# Nanobody design review: a bacterial TIGR04076 family protein

The target, a bacterial TIGR04076 family protein or one domain of it: MGEDQVRDIVKQIVDITDEDWETFKTGSPGVYKFFTQIEQVGKHRIVAEVIESHYCAAGLKKGQKIVIEGGALIPEKSTAPLCMRAIGPLTGFVNTILEKIVDGQDPNDRVFKVAECLDPGLEAGGLGKVKFAVRTEPM

The starting nanobody binder, numbered sequentially along the chain: QVQLQESGGGLVQAGGSLRLSCAASGSLSGVSGTTWYRQAPGKQREWVATMNRNGSLSYASSVEGRFTLSRDNAKNTVYLQMNSLKPEDTAVYYCNLLDLFRQYWGQGTQVTVSS

Predicted structure:
Amino acid sequence: MGEDQVRDIVKQIVDITDEDWETFKTGSPGVYKFFTQIEQVGKHRIVAEVIESHYCAAGLKKGQKIVIEGGALIPEKSTAPLCMRAIGPLTGFVNTILEKIVDGQDPNDRVFKVAECLDPGLEAGGLGKVKFAVRTEPM
Amino acid sequence: QVQLQESGGGLVQAGGSLRLSCAASGSLSGVSGTTWYRQAPGKQREWVATMNRNGSLSYASSVEGRFTLSRDNAKNTVYLQMNSLKPEDTAVYYCNLLDLFRQYWGQGTQVTVSS
């Protein structure tokens, strides 16, 4: 993808000046690379599916899903309540998946595939515990 | 799935006007950036105009003052009003829509400006 095409994409998202464009291009090579791979990024949906839930005060239940597209939570495609204590731990998984996509790697091939909510569970000084299997699906 | 349909192209005499539409169907985030490109035979695709997610407008110098972007959010449609058309504006016009880092392209609409 050529520089003109990358700039056209960025201009659809934010109002960037010529001066700031030059700063971005030279100072942010990783983010620039992300935009060169935006077609690959756009082919993936992230799904966090509840695989365990015990005493969850937010009401998350096994089989419910949190859907993330383009780095944003998509409530209308999600079947789980969007509990902040569940969403927080998911941010690291979202970033790891992004890095793999940008590098042309399989985003499902990760060291960690299961996320947990921040509640440590009944036997660890908390009450509830929710676990998610985190995967990508084609869009 | 989001699909884009351009419309409003046709044959017009120099000095005339056309309004192109880029209509999106399907699930969008509700706020998206849209870019019009054009391509004349034997030439590279050329950027024409952009409406970003915030509604900010930018135009190529060759069309500024003659072309105007607008949006109908209820219809998920972006319009390109083309006034004072010149034979040099003859091209296939394509819209590109960016929503949550996913790009969508229309198939294009022909604009022909006769002298």
């Amino acid at each position: 993808m050529g520089e003109d095409q990358v700039r056209d994409i960025v201009k659809q998202i934010v109002d960037i000046t010529d001066e700031d464009w030059e700063t971005f291009k030279t100072g942010s090579p990783g983010v620039y690379k992300f935009f060169t791979q935006i077609e690959q990024v756009g082919k993936h949906r992230i799904v966090a599916e509840v695989i365990e839930s015990h005493y969850c005060a937010a009401g998350l239940k096994k089989g419910q899903k949190i859907v993330i597209e383009g780095g944003a939570l998509i409530p209308e495609k999600s079947t789980a309540p969007l509990c902040m204590r569940a969403i927080g731990p998911l941010t690291g998984f979202v970033n790891t998946i992004l890095e793999k996509i940008v590098d042309g790697q399989d985003p499902n091939d990760r060291v960690f595939k299961v996320a947990e909510c921040l509640d440590p569970g009944l036997e660890a000084g908390g009450l509830g515990k929710v676990k998610f299997a985190v995967r990508t699906e084609p869009m | 799935q989001v699909q884009l349909q351009e419309s409003g192209g046709g044959l017009v005499q120099a000095g005339g006007s056309l309004r192109l539409s880029c209509a999106a169907s399907g699930s969008l985030s509700g706020v998206s950036g849209t870019t019009w490109y054009r391509q004349a035979p034997g030439k590279q695709r050329e950027w024409v105009a952009t409406m970003n997610r915030n509604g900010s407008l930018s135009y190529a110098s060759s069309v500024e003052g003659r072309f105007t972007l607008s949006r109908d959010n209820a219809k998920n449609t972006v319009y390109l009003q083309m006034n004072s058309l010149k034979p040099e504006d003859t091209a296939v016009y394509y819209c590109n829509l960016l929503d949550l880092f996913r790009q969508y392209w229309g198939q294009g609409t022909q604009v022909t400006v006769s002298s």

Every structure and outcome here is a computed prediction, with no laboratory measurement behind it.

## 1. L100S and Q103Y

Both swaps fall in the binder's CDR3, where Leu100 rests on target Ala72 and Gln103 on target Ile9. Relative to the parent sequence, the best design so far, the pair greatly weakens the predicted association.

The candidate has no reliable pose. Serine gives up nonpolar surface and tyrosine adds a rigid ring, and either could be responsible. The starting design remains the parent.

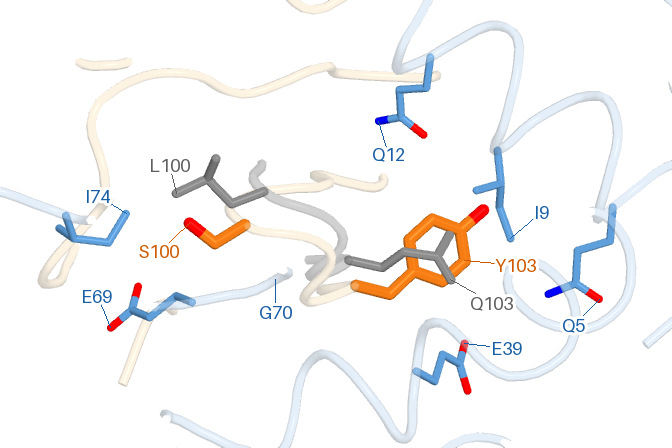
L100S and Q103Y near target Ile9, Glu39 and Ile74, with old side chains gray, new ones orange and target residues blue. Only one of the repeated predictions is pictured each time, with dashes for its possible hydrogen bonds; the discussion ignores those that don't recur across predictions.

## 2. N52G and Q103L

In the binder's CDR2, Asn52 lies against target Gln12 and hydrogen-bonds to target Asp15, while CDR3's Gln103 touches target Ile9. The likely effect of the swaps is that binding gets weaker.

Gly52 only grazes target Lys11 and Gln12, and Leu103 meets target Glu39 instead of Ile9. Binder Asn96 also loses its backbone hydrogen bond to target Gln12. Removing the amide at 52 plausibly loosens this polar network, though leucine may contribute. Neither swap is kept.

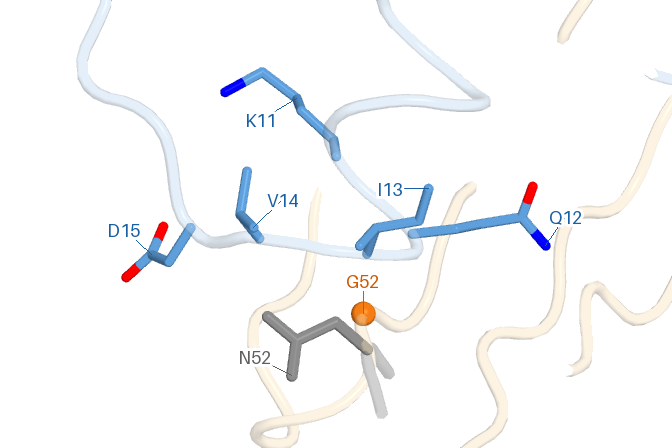
N52G beside target Lys11, Gln12 and Asp15.

## 3. S56N, D99S and R102A

Binder Ser56, in CDR2, hydrogen-bonds to target Asp15. In CDR3, Asp99 has no lasting partner, and Arg102 touches target Gly42 and Met139 and hydrogen-bonds to their backbones. The predicted call on these swaps is sharply reduced binding.

No dependable pose emerges. Contacts are disturbed at two separate sites, and Asp99 might help shape its loop, so the cause is unresolved. The parent stands.

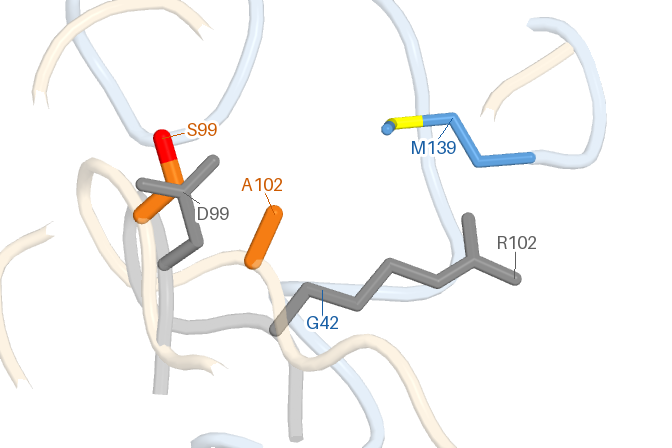
R102A and D99S, with target Gly42 and Met139.

## 4. R53F and Q103M

Arg53, in the binder's CDR2, shares a backbone-to-backbone hydrogen bond with target Gln12 and leans on target Ile13. Binder Gln103 touches target Ile9. According to the prediction, the swaps make the binder better at holding the target.

Phe53 preserves the backbone bond and covers both Gln12 and Ile13, while Met103 spans target Ile9 and Glu39. Binder Leu98 now reaches target Ile38 and binder Trp105 hydrogen-bonds to target Glu39, although binder Tyr37 loses its bond to target Asp8. Nonpolar side chains probably suit the helical isoleucines, and flexible methionine may fit where tyrosine and leucine do not. The credit cannot be divided, and both swaps enter the parent sequence.

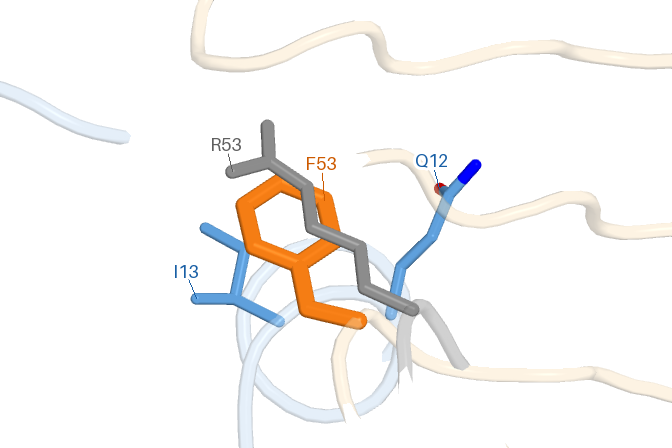
R53F next to target Gln12 and Ile13.

## 5. T35S, F101L and R102Y

In this parent, CDR1's Thr35 hydrogen-bonds to target Gln12, and CDR3's Phe101 sits among target Ile13, Phe34, Ile38 and Gly70. Binder Arg102 now touches target Glu69, Gly70 and Met139, forming a salt bridge with Glu69 but lying near the like-charged Lys77. With the swaps in place, the binder is predicted to fall far short of the parent.

Its placement is uncertain. Leucine may fill the hydrophobic patch less well than a ring, but the lost threonine methyl and salt bridge are also suspects. All three swaps are dropped.

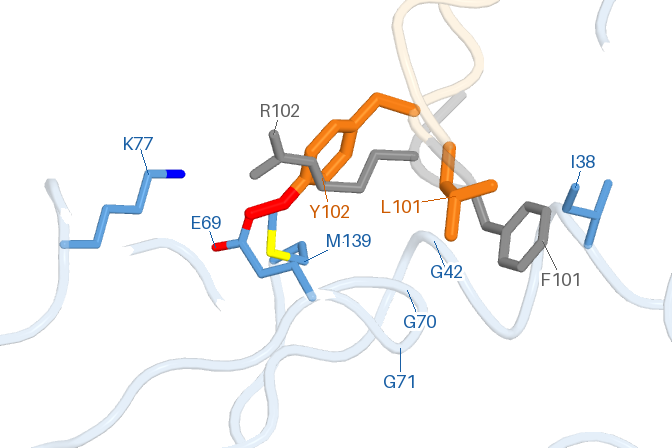
R102Y and F101L among target Ile38, Glu69, Gly70 and Met139.

## 6. T34Y, F101A and R102N

Binder Thr34, in CDR1, brushes target Gln12. Binder Phe101 occupies the patch around target Phe34, and Arg102 pairs with target Glu69. Relative to the parent sequence, the swaps weaken the modelled association by a wide margin.

No trustworthy complex results. Alanine would leave the patch largely empty, a plausible cause that cannot be separated from the other changes. The parent is unchanged.

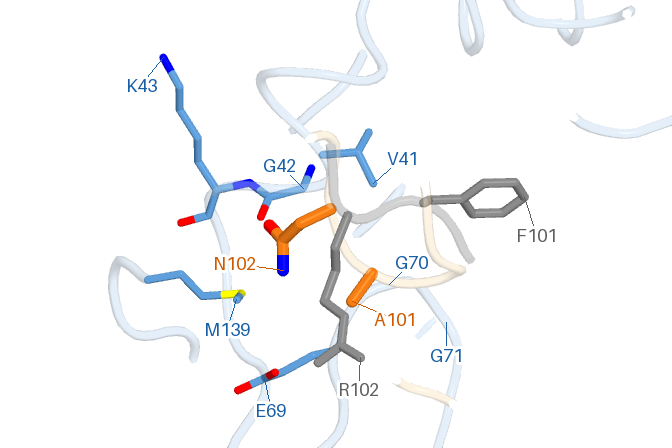
F101A and R102N laid onto the parent's pose, near target Gly42, Glu69 and Met139.

## 7. N96D, L98F and F101V

All three sites are in the binder's CDR3. Asn96 hydrogen-bonds to target Gln12, Leu98 touches target Gln12, Ile13 and Ile38, and Phe101 fills the neighboring hydrophobic patch. The expected effect is that binding gets much weaker.

The pose shifts. Asp96 still bonds to Gln12 but sits beside target Asp8, another negative charge. Phe98 contacts target Ile9, Ile13 and Ile38, while Val101 leaves its patch and only skims target Glu39, Gly42 and Met139. Binder Gly33 loses its bond to target Gln12, and binder Arg102 its salt bridge. Repulsion and the loss of the Phe101 anchor probably outweigh the new ring's contacts. The candidate is set aside.

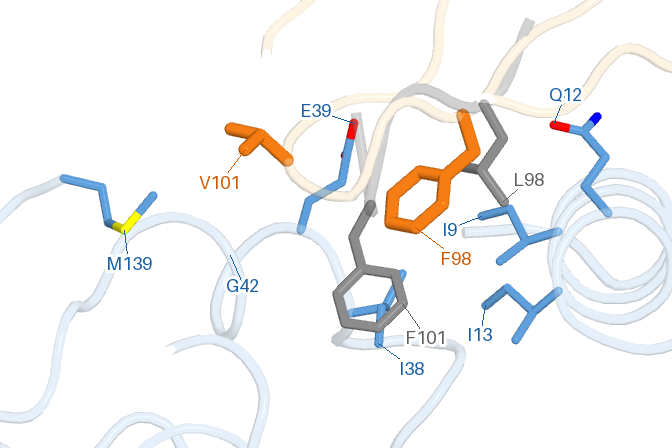
L98F and F101V near target Ile9, Ile13 and Ile38, with the parent laid onto the new pose.

## 8. S27N and T35Y

In the binder's CDR1, Ser27 touches target Glu76 and Thr35 hydrogen-bonds to target Gln12. The prediction for this pair is a steep drop in binding.

The candidate finds no convincing pose. Tyrosine may be too large for the closely surrounded Gln12, though a contribution from Asn27 cannot be excluded. Neither swap carries forward.

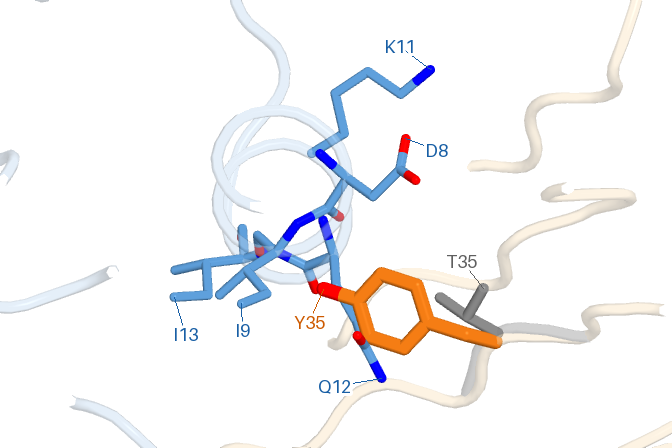
T35Y laid onto the parent's pose, beside target Asp8, Lys11 and Gln12.

## 9. G33L, T50I and R102K

Binder Gly33, in CDR1, makes a backbone hydrogen bond to target Gln12, which CDR2's Thr50 also touches. Binder Arg102 pairs with target Glu69. According to the prediction, the swaps leave the binder far worse at holding the target.

The pose is unresolved. Lysine preserves the positive charge, so suspicion leans toward the extra nonpolar bulk around Gln12, without proof. The parent stays.

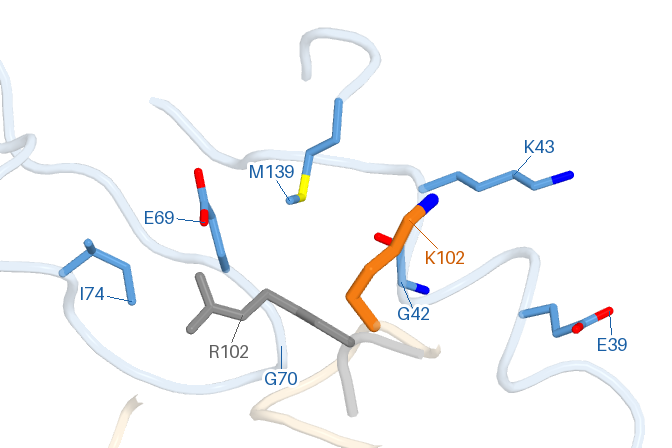
R102K laid onto the parent's pose, near target Gly42, Glu69 and Met139.

## 10. S58R, L97F and R102A

Binder Ser58, in CDR2, has no consistent contact, and CDR3's Leu97 grazes target Gln12. Binder Arg102 lies between the opposite charges of target Glu69 and Lys77. With these swaps, the binder is predicted to outbind the parent sequence.

Arg58 lies against target Lys11 despite their like charges, Phe97 still only grazes target Gln12, and Ala102 settles on target Gly42. Binder Ser27 gains hydrogen bonds to target Lys77, and binder Tyr37 regains its bond to target Asp8, while binder Trp105 loses its bond to target Glu39.

Removing Arg102 may ease CDR1's approach to Lys77, but no swap is isolated. The salt bridge appears dispensable here, and the loss in candidate 3, which also carries R102A, may reflect its other swaps or its different parent. This candidate becomes the parent.

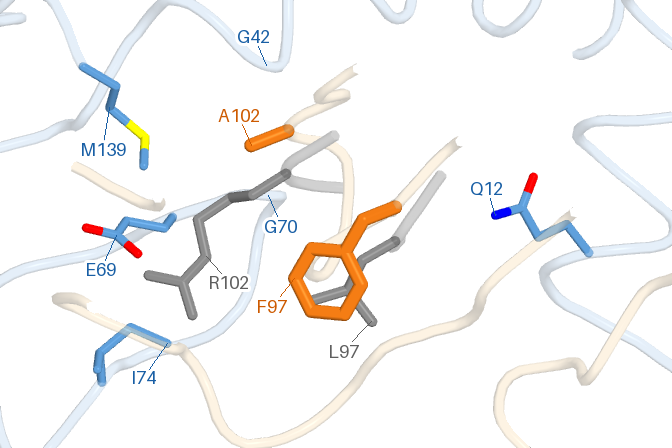
R102A and L97F, with target Gln12, Gly42 and Glu69.

## 11. G33L and T34I

In the binder's CDR1, the Gly33 backbone bonds to target Gln12, which Thr34 touches lightly. Relative to the new parent, the swaps severely weaken the predicted association.

No reliable pose remains. As in candidate 9, leucine at 33 may obstruct a close backbone approach that glycine allows, though it is never tested alone. Both swaps are dropped.

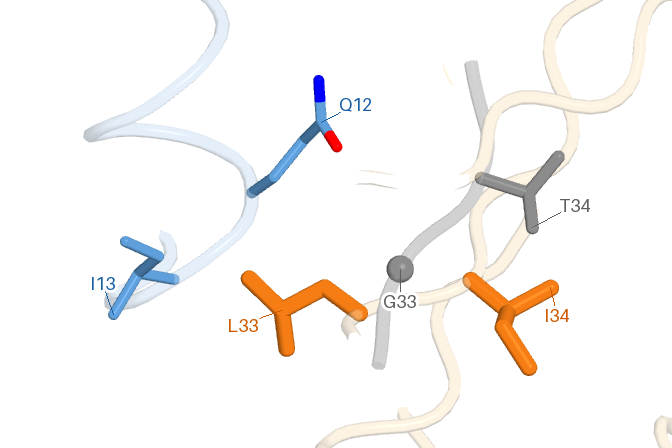
G33L and T34I beside target Gln12 and Ile13.

## 12. S27D, S29V and T35N

Along the binder's CDR1, Ser27 hydrogen-bonds to target Lys77, Ser29 skims target Ile74, and Thr35 bonds to target Gln12. The likely effect is that binding gets far weaker.

The binder cannot be placed with confidence. Aspartate could in principle pair with lysine, but no net benefit appears. Asparagine may lack the shape needed at 35, where serine and tyrosine also accompany large predicted losses. The parent is retained.

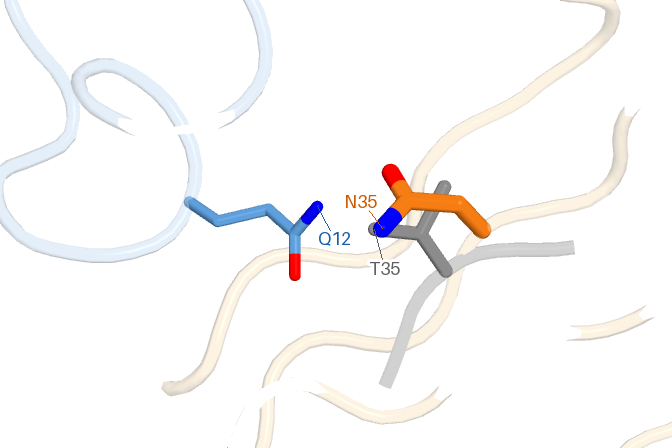
T35N facing target Gln12.

## 13. L28R and A102D

Binder Leu28, in CDR1, just reaches target Lys77, and CDR3's Ala102 rests on target Gly42. The predicted call is strongly reduced binding.

Arg28 lies against target Ile74, Asp102 sits near the like-charged target Glu69, and binder Ser27 loses its bonds to target Lys77. Acid beside acid is a probable penalty, and the added positive charge may also push CDR1 away from Lys77. Neither swap is kept.

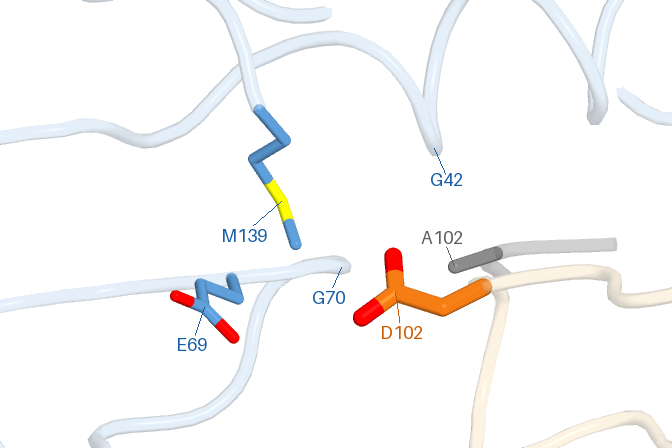
A102D near target Gly42, Glu69 and Met139.

## 14. F53Y and L100F

Binder Phe53 touches target Ile13 and shares a backbone bond with target Gln12. Binder Leu100 only brushes target Glu69, Ala72 and Ile74. According to the prediction, the swaps make the binder much worse at holding the target.

Tyr53 keeps those contacts, and Phe100 rests on target Gly70 and Ala72. Hydrogen bonds disappear between binder Ser27 and target Lys77, where the backbone bond survives, and between binder Tyr37 and target Asp8. The larger side chains may reseat the binder, but the contacts do not explain a loss this large. The parent stands.

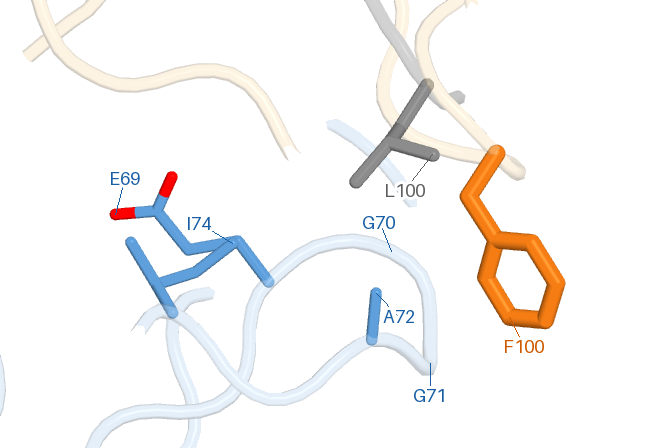
L100F beside target Gly70, Ala72 and Ile74.

## 15. F53G, S56D and R58Y

In the binder's CDR2, Phe53 covers target Ile13, Ser56 hydrogen-bonds to target Asp15, and Arg58 lies along target Lys11. With the swaps in place, the binder is expected to underperform the parent badly.

There is no credible pose. Glycine removes the cover over Ile13 and aspartate would confront Asp15 with a like charge, so either could account for the result. The effect of Tyr58 is unknown, and the candidate is set aside.

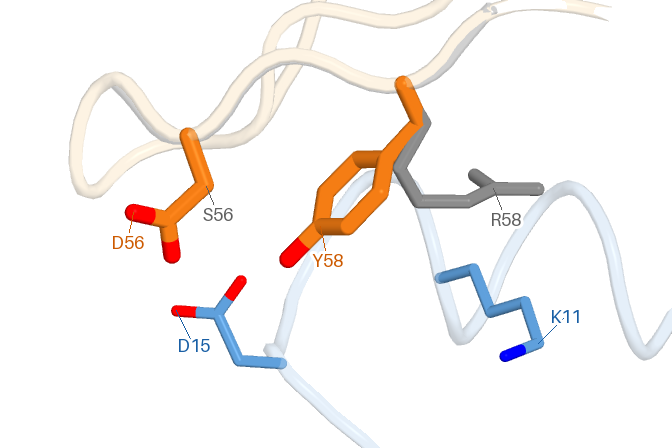
R58Y and S56D laid onto the parent's pose, near target Lys11 and Asp15.

## 16. T35V and N54Y

Binder Thr35, in CDR1, hydrogen-bonds to target Gln12, and CDR2's Asn54 to target Asp15. Relative to the parent sequence, the swaps greatly weaken the predicted association.

The pose is again undetermined. Valine mimics threonine's shape without its hydroxyl, and tyrosine replaces a compact amide with a bulky ring, so both hydrogen bonds are probably disrupted. Neither swap is adopted.

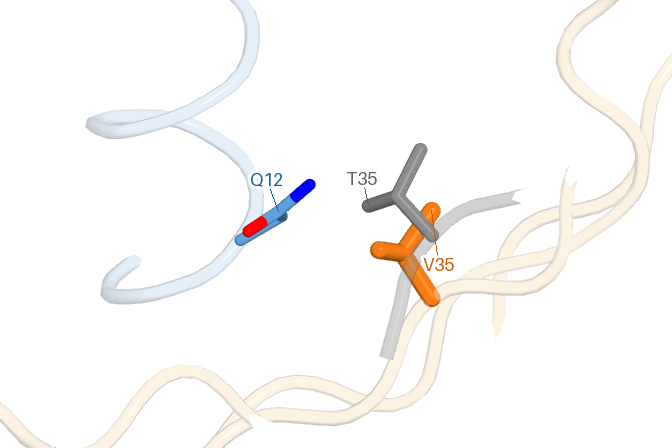
T35V beside target Gln12.

## The resulting design

Candidate 10 is the best overall, carrying R53F, S58R, L97F, R102A and Q103M. It is predicted to bind far better than the starting design, with moderate confidence in its interface.

Its sequence: QVQLQESGGGLVQAGGSLRLSCAASGSLSGVSGTTWYRQAPGKQREWVATMNFNGSLRYASSVEGRFTLSRDNAKNTVYLQMNSLKPEDTAVYYCNFLDLFAMYWGQGTQVTVSS

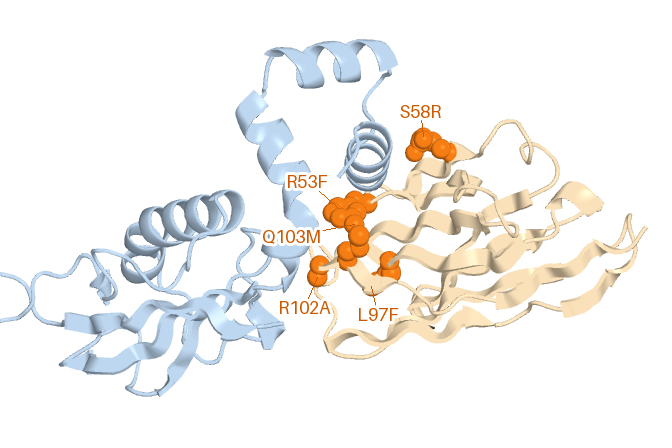
The whole final complex, with the target pale blue, the binder pale orange and side chains that differ from the start as orange spheres.

## What this target wants

The predictions favor a close polar fit around the target's helical Gln12, supplied by binder Gly33, Thr35, Thr50, Asn52, Asn96 and the backbone at 53. Every candidate altering Gly33 or Thr35 fares far worse, though always alongside other swaps. Small hydrogen-bond donors at binder 52, 54 and 56 suit target Asp15, while binder Tyr37 and Ser27 secure target Asp8 and Lys77.

They also favor nonpolar cover for the target's helical isoleucines and Phe34. Binder Phe101 appears to be the anchor, supported by Leu98, Phe53 and Met103. Alanine suffices at binder 102 in the company of Arg58 and Phe97, whose separate contributions are unknown.

The predictions argue against shrinking binder Phe101, adding bulk around target Gln12, and placing acids near target Asp8, Asp15 or Glu69. Extra contact from a larger ring is not in itself a sign of better predicted binding, particularly when hydrogen bonds are lost elsewhere.